The surface that the binder covered on its target, a DUF4124 domain-containing protein from Cupriavidus, consisted of a small β-sheet and one face of a long helix. The effects on binding described here, like the structures, were computed and are not experimental observations.

Target sequence: MLPQLLLWLLGLSAGAAAQGAVATKCRDGARILYQFGPCPPGHVEITTAPGGTLSVLGKSPAQRAQEEAFLAERERQQRQEQAWLAQQSRSLELAEQRRHEACQRLARRLRDHDAAAQRTRNAERREALQRGRRALQEAQRRQDCRP

Starting sequence of the 82-residue minibinder: MSNKRVRVRHTAPVGALTVELELSITPDGISLLVEPSPGVSEEQYIAAVDRFLRAFIEAATDADVKRRALVFRQAVRAADAQ

The predicted pose of the binder on its target:
Amino acid sequence: MLPQLLLWLLGLSAGAAAQGAVATKCRDGARILYQFGPCPPGHVEITTAPGGTLSVLGKSPAQRAQEEAFLAERERQQRQEQAWLAQQSRSLELAEQRRHEACQRLARRLRDHDAAAQRTRNAERREALQRGRRALQEAQRRQDCRP
Amino acid sequence: MSNKRVRVRHTAPVGALTVELELSITPDGISLLVEPSPGVSEEQYIAAVDRFLRAFIEAATDADVKRRALVFRQAVRAADAQ
């Protein structure tokens, strides 16, 4: 079934063992769970029955129309699923990019505060800059910024 | 770096019926929960699962998430092929 079985045989010489893991298929009522490792409590491990095949004693025009409609709907569903998943991925990327940009802005402001603190001779102003510095460090922590 | 936790829920239409899908990817593991509506056949939800995983892999941009999802899809296909 897997084309990668052939690639593994060519690359590793031990092919069958290099097929990788098989997911465990588990059932709890109407729910099915696929995962690596044994089924959780309350689940029964199941195997897939062989897929049903259509009986082909002869297809009427109505049966052919039903099959064509099914295939067309499947294609539409595939396009909708791909578009939806692409949107989810873009949203996650944008959120991560915004966090990164916010962290860079905070780092820049922190450097500017340190530079100003080094130029300031007034003790009251220096203390105010130190309070601002701590606030910026706290904002970095809230954004989960990395050093 | 893939310390992220990814959770994606999707309602896949199958004719007039549906299959609910929830993929979870964490540093500790990967799992897929499938809840077919009454009347959905095994062949139907197996096909919906494979379409969903393929679409997720194509859309994923994090390399480690994509790689793990690829390995998982192959493992699910093997489980469904027996």

The binder's third strand extended the target's sheet, with binder L32 and V34 forming backbone hydrogen bonds to target Y34 and I32, respectively. Binder E42, Y45 and D80 surrounded target K25, while the binder's first helix lay along the target helix. This design was the initial baseline, and each variant was built on, and compared with, the baseline of the time.

## Variant 1: F52I, A60R and A75E

Owing to F52I, A60R and A75E, the complex was predicted to weaken greatly. Binder F52 had rested on target L85, A60 had grazed target S89, and A75 had nestled against target V22, A23 and F36. A glutamate may have suited that nonpolar niche poorly, but the variant could not be placed reliably, and no single mutation could be blamed.

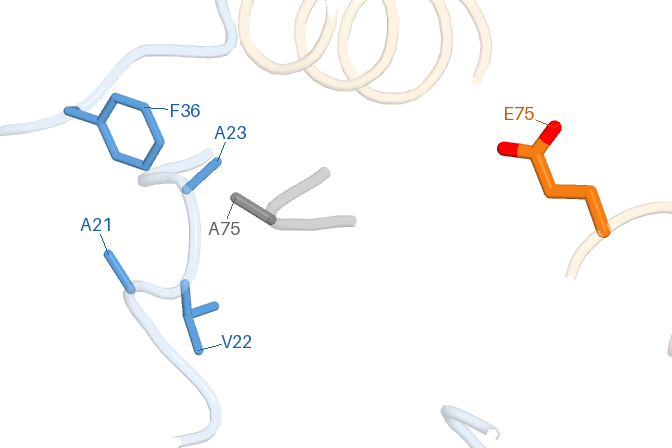
A75E overlaid on the earlier design's pose near target V22, A23 and F36, with the old side chain gray, the new one orange and target residues blue. Dashes in these pictures mark polar contacts in a single prediction; some don't hold up in repeat predictions, and the text doesn't count them.

## Variant 2: L33W, Y45V and I46S

Applied together, L33W, Y45V and I46S yielded a looser binder in the model. The tryptophan kept the contact with target R31 and added target L33 and H43, whereas S46 gave up a marginal contact. Valine, short and lacking a hydroxyl, lost Y45's hydrogen bond to target K25 and scarcely reached target I32. The binder shifted, and its E42 exchanged target K25 for R27. Disruption of this corner probably outweighed the tryptophan's added packing.

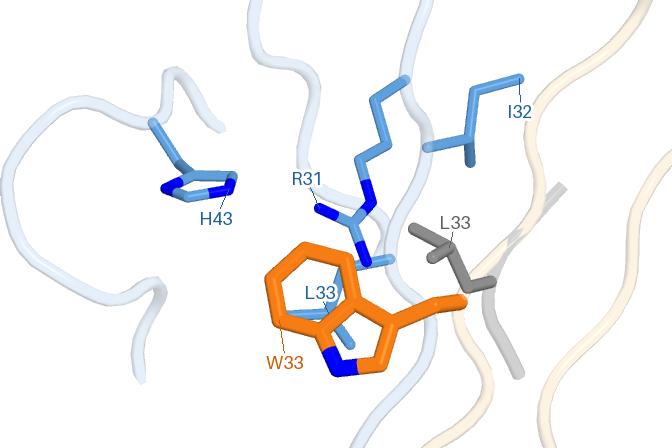
L33W beside target R31, I32, L33 and H43.

## Variant 3: F52M, E58T and V76I

In terms of predicted binding, F52M, E58T and V76I left the binder on par with the baseline. Isoleucine lay against target Y34 as valine had, M52 lost the contact with target L85, and T58 no longer brushed target Q82. Neither loss appeared to matter much.

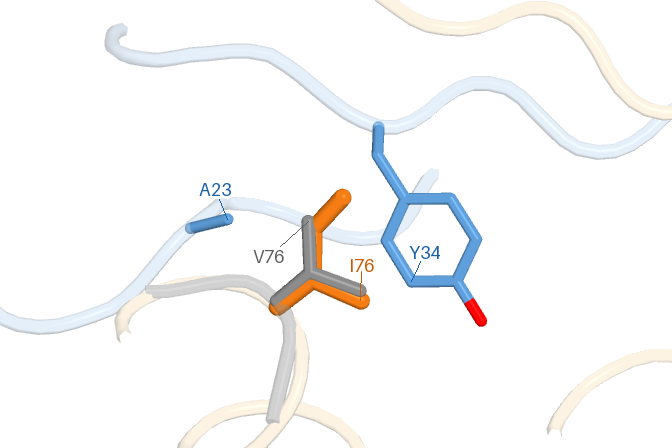
V76I near target A23 and Y34, with the old binder overlaid on the new pose.

## Variant 4: R54E

The binder with R54E was expected to bind about as avidly as the baseline. On the first helix, the glutamate formed a hydrogen bond with target Q82, which the arginine had only skimmed. Binder H10 lost its hydrogen bond to target E81, so the changes may have cancelled.

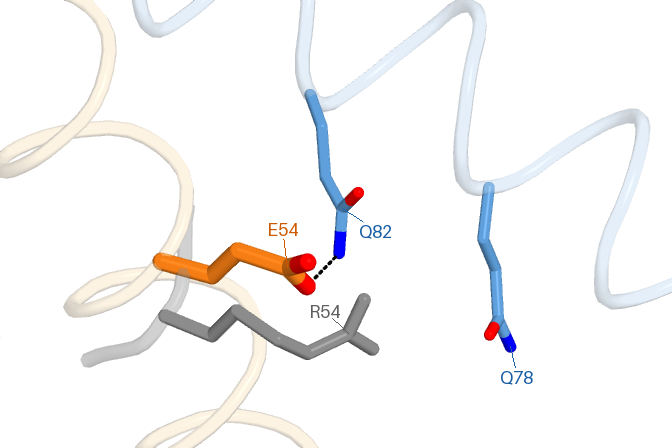
R54E beside target Q78 and Q82.

## Variant 5: F56Y, E58A and Q82M

Next to the baseline, the variant with F56Y, E58A and Q82M bound about equally well in the model. Binder position 56 had no lasting target contact with either ring, A58 lost a faint contact with target Q82, and the terminal methionine merely brushed target T48. These mutations lay at the margins of the interface.

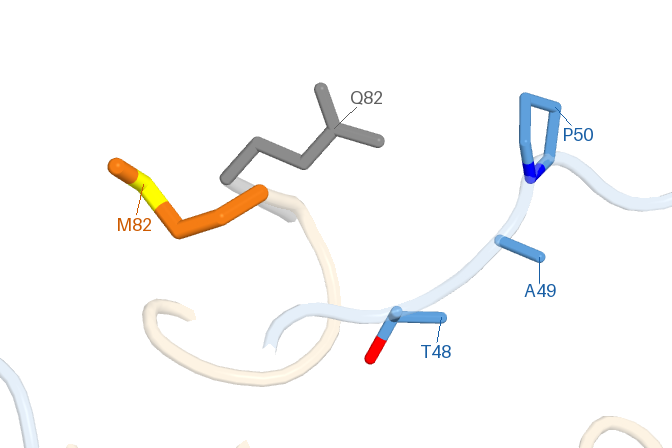
Binder Q82M near target T48, A49 and P50.

## Variant 6: L32A, A59R and D80Y

With L32A, A59R and D80Y, predicted affinity fell sharply, and no reliable pose emerged. Binder L32 had packed against target Y34, A59 had sat against target A86, and D80 had paired with target K25 while hydrogen bonding to target Y34 and T48. Lost packing, crowding by arginine and removal of the carboxylate were all plausible causes.

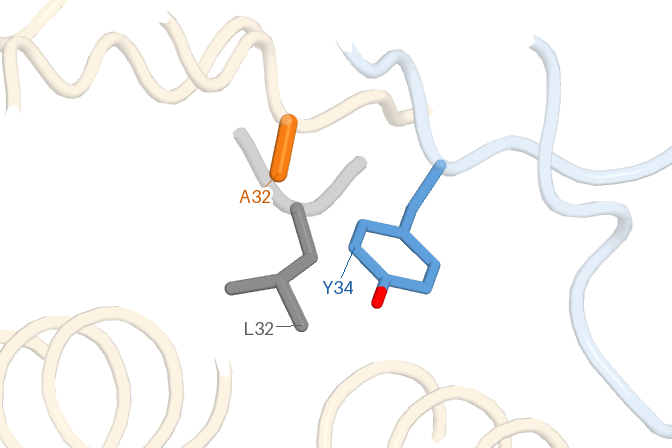
L32A beside target Y34.

## Variant 7: P13R, L17G and E35D

Under P13R, L17G and E35D, the modelled complex stayed about as stable as before. The aspartate kept the salt bridge to target R31, R13 lost the proline's contact with target Q77, and position 17 remained outside the interface. The binder moved and its H10 left target E81 and W84, suggesting that the first strand's contacts were dispensable.

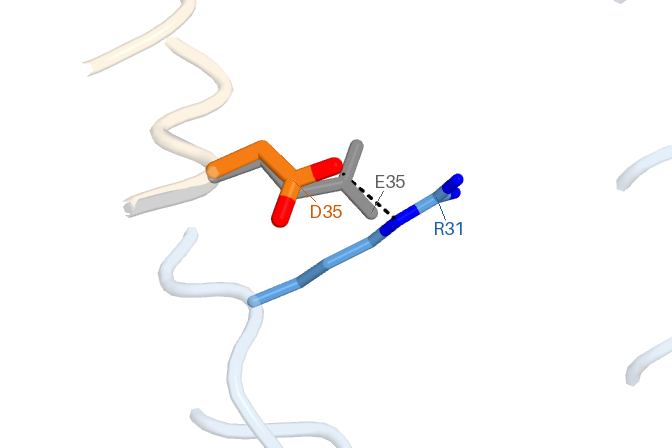
E35D beside target R31, with the old binder overlaid on the new pose.

## Variant 8: E35D

E35D, applied alone, yielded a binder predicted to be roughly equivalent to the baseline. The shorter side chain still touched target R31 but no longer formed the salt bridge, which therefore seemed to contribute little.

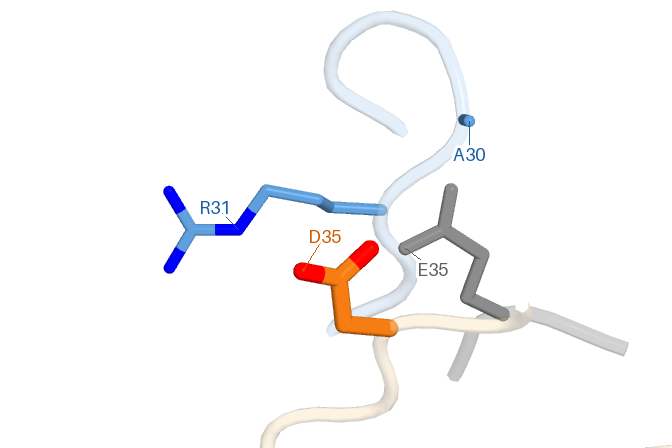
E35D beside target A30 and R31.

## Variant 9: F56I

F56I made the binder inferior to the baseline in predicted binding. F56 had no persistent target contact, and the variant could not be positioned with confidence, so contacts offered no explanation. Since tyrosine had been tolerated here, an aromatic ring may have supported the binder's own fold.

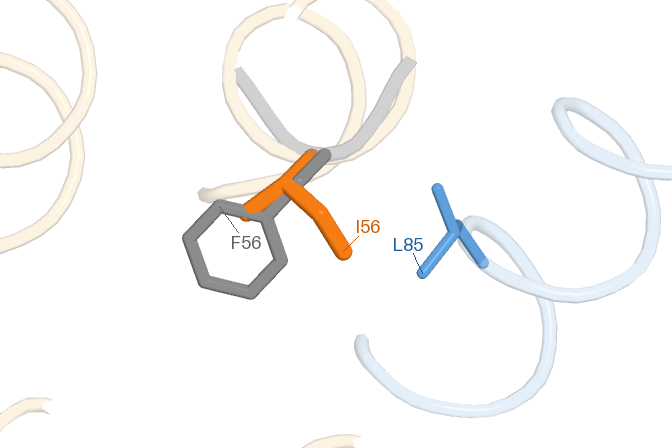
F56I overlaid on the earlier design's pose near target L85.

## Variant 10: E35D, Q44E and R73Y

The binder with E35D, Q44E and R73Y was expected to bind far more avidly than the baseline. On the second helix, R73 had made no stable contact, whereas the tyrosine packed against target E81, W84 and L85, a largely nonpolar patch suited to a flat ring. The pose shifted: binder R54 formed a salt bridge with target E81, and R54 and I57 met target W84 as H10 withdrew.

D35 touched target R31 without a salt bridge, and position 44 stayed clear of the target. Because E35D alone had been neutral, R73Y was the likeliest cause, although it was never separated from the others. All three mutations were carried into the new baseline.

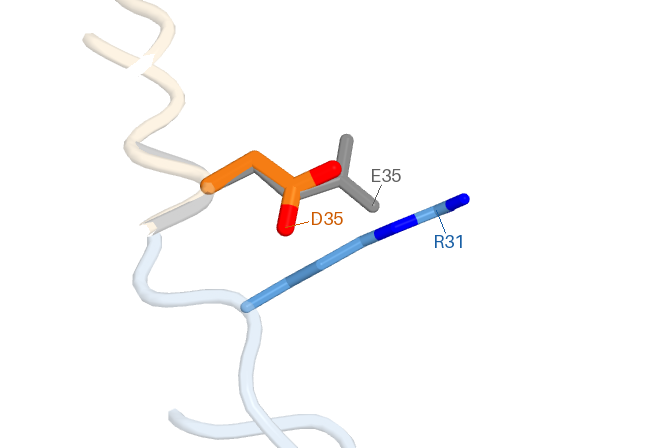
E35D beside target R31, with the old binder overlaid on the new pose.

## Variant 11: A63L

Compared with that baseline, the A63L variant bound better in the model. At the start of the second helix, alanine had touched target A95 and E96, and leucine also reached target L92 and R99. The larger side chain presumably buried more nonpolar surface, including the aliphatic stems of the charged residues. Elsewhere, binder R77 met target E81 and binder K66 left target Q88. A63L joined the baseline.

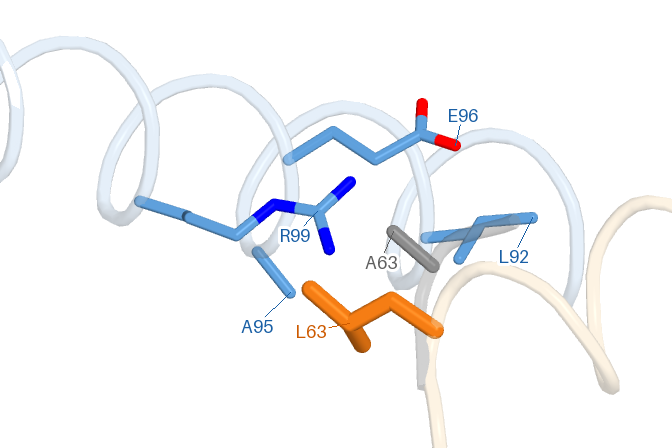
A63L against target L92, A95, E96 and R99.

## Variant 12: D62H

The D62H variant's predicted affinity was essentially maintained. Histidine removed a like-charge pairing between this binder loop and target D144 but made no lasting contact itself. Binder K4 lost its salt bridge to D144 while D35 gained one to target R31, so the electrostatic changes may have balanced.

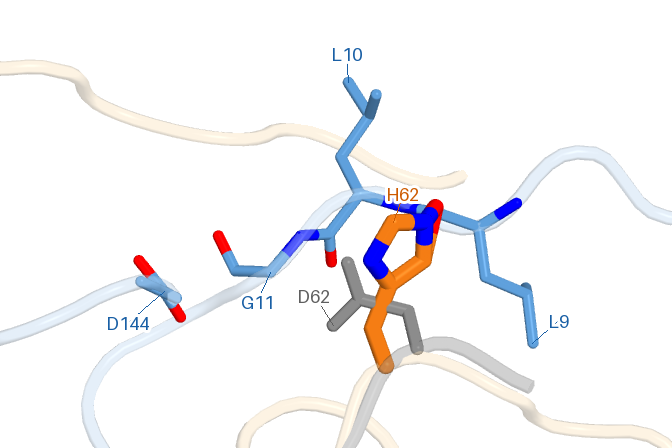
D62H near target L9, L10, G11 and D144.

## Variant 13: A79L

With A79L, the complex was predicted to hold much as before. Leucine extended the contact from target A23 to T24 and K25, and binder I30 gained a backbone hydrogen bond with target F36. However, binder A75, a helical turn away, lost its hold on target V22 and A23. The added bulk seemed to trade one set of contacts for another.

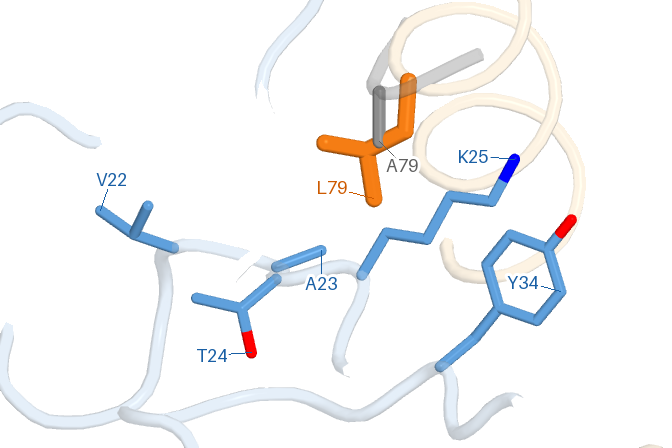
A79L among target V22, A23, T24, K25 and Y34.

## Variant 14: R54M, R67L and V76M

Introducing R54M, R67L and V76M yielded a far looser binder in the model. Binder R54 had bridged to target E81 and lain on W84, while R67 had bridged to target E96 and lain on L92. Neither replacement held the target, and the binder shifted, pulling its I57 off target W84 and Q88. M76 still met target Y34, so the lost arginines were the likelier cause. R54E had been harmless earlier, but in a pose where R54 hardly participated.

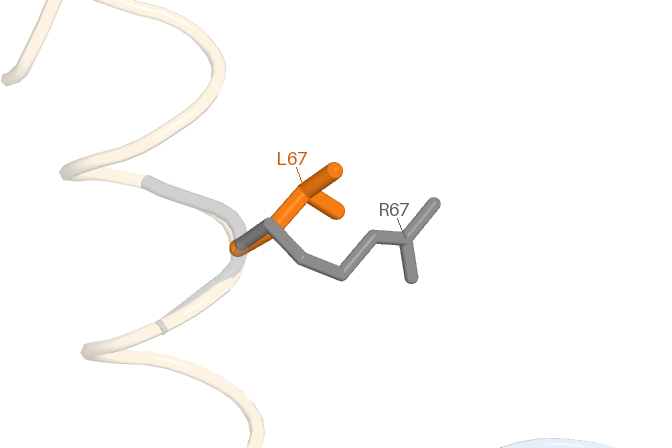
R67L with the old binder overlaid on the new pose, and no target residue near enough to be drawn.

## Variant 15: I30Q

For target binding, I30Q left the binder on par with the baseline, according to the prediction. Glutamine lay against target F36 as isoleucine had, suggesting that this third-strand position did not need a strictly hydrophobic side chain.

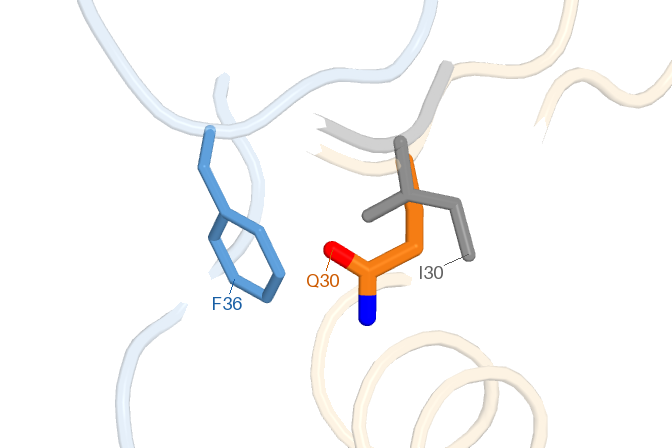
I30Q beside target F36.

## Variant 16: V76K

The binder with V76K was expected to bind about as avidly as the baseline. Lysine preserved the packing on target Y34, presumably through its aliphatic stem. Binder Y45 lost contact with target K25 and I30 with target F36, perhaps offset by a new hydrogen bond from binder Y73 to target E81.

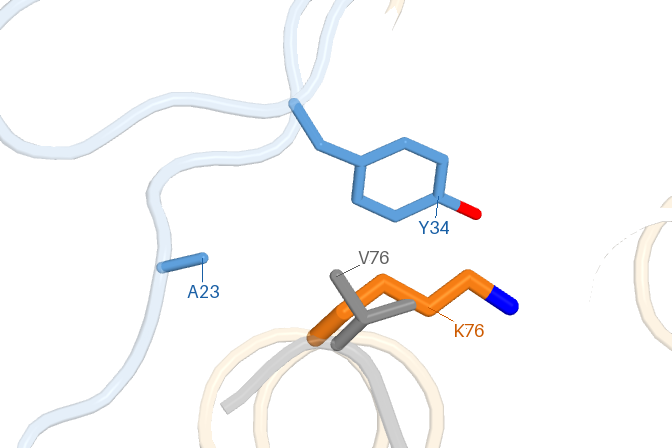
V76K near target A23 and Y34.

## Variant 17: L32Y

Set against the baseline, the L32Y variant was computed to bind about equally well. Tyrosine retained the backbone hydrogen bond and packing with target Y34, consistent with strand pairing that relies on the main chain. Binder V49 gained contact with target Y34, while I30 lost target F36.

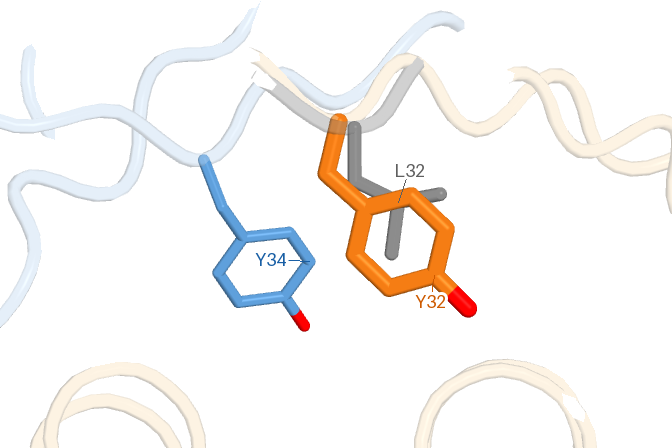
L32Y beside target Y34.

## What the target asked of a binder

The best design was variant 11, carrying E35D, Q44E, A63L and R73Y. It had a confidently modelled interface and far better predicted binding than the starting design.

Final sequence: MSNKRVRVRHTAPVGALTVELELSITPDGISLLVDPSPGVSEEEYIAAVDRFLRAFIEAATDLDVKRRALVFYQAVRAADAQ

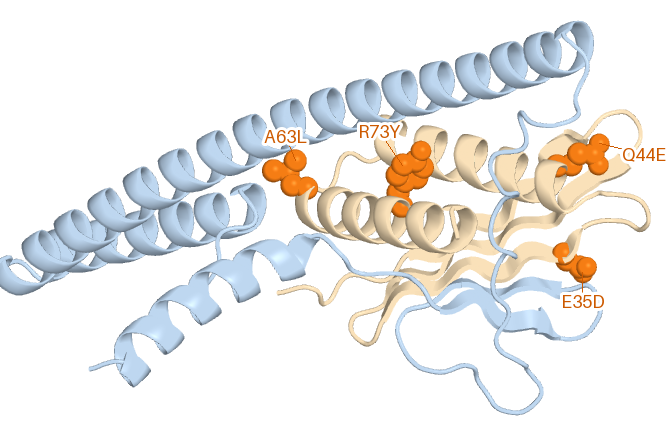
The final complex, with the target pale blue, the binder pale orange and side chains that differ from the start as orange spheres.

The predictions favored a binder that gripped both sheet and helix. At the sheet, binder L32 and V34 supplied strand pairing, F72 and V76 covered target Y34, the small A75 fitted beside target V22 and A23, and E42, Y45 and D80 offered carboxylates and a hydroxyl to target K25. Binder positions 30, 32, 35, 76 and 79 tolerated some substitution without predicted gain.

Along the helix, the predictions favored nonpolar packing flanked by complementary charge: leucine at binder position 63 against target L92 and A95, probably an aromatic ring at 73 against target W84 and L85, and arginines at 54 and 67 facing target E81 and E96. They disfavored replacing the ring at binder position 56 with isoleucine. On weaker evidence, drawn from combined mutations, they also argued against removing those arginines, shrinking L32 or Y45, replacing D80 with tyrosine, or putting large charged side chains in place of A59, A60 or A75.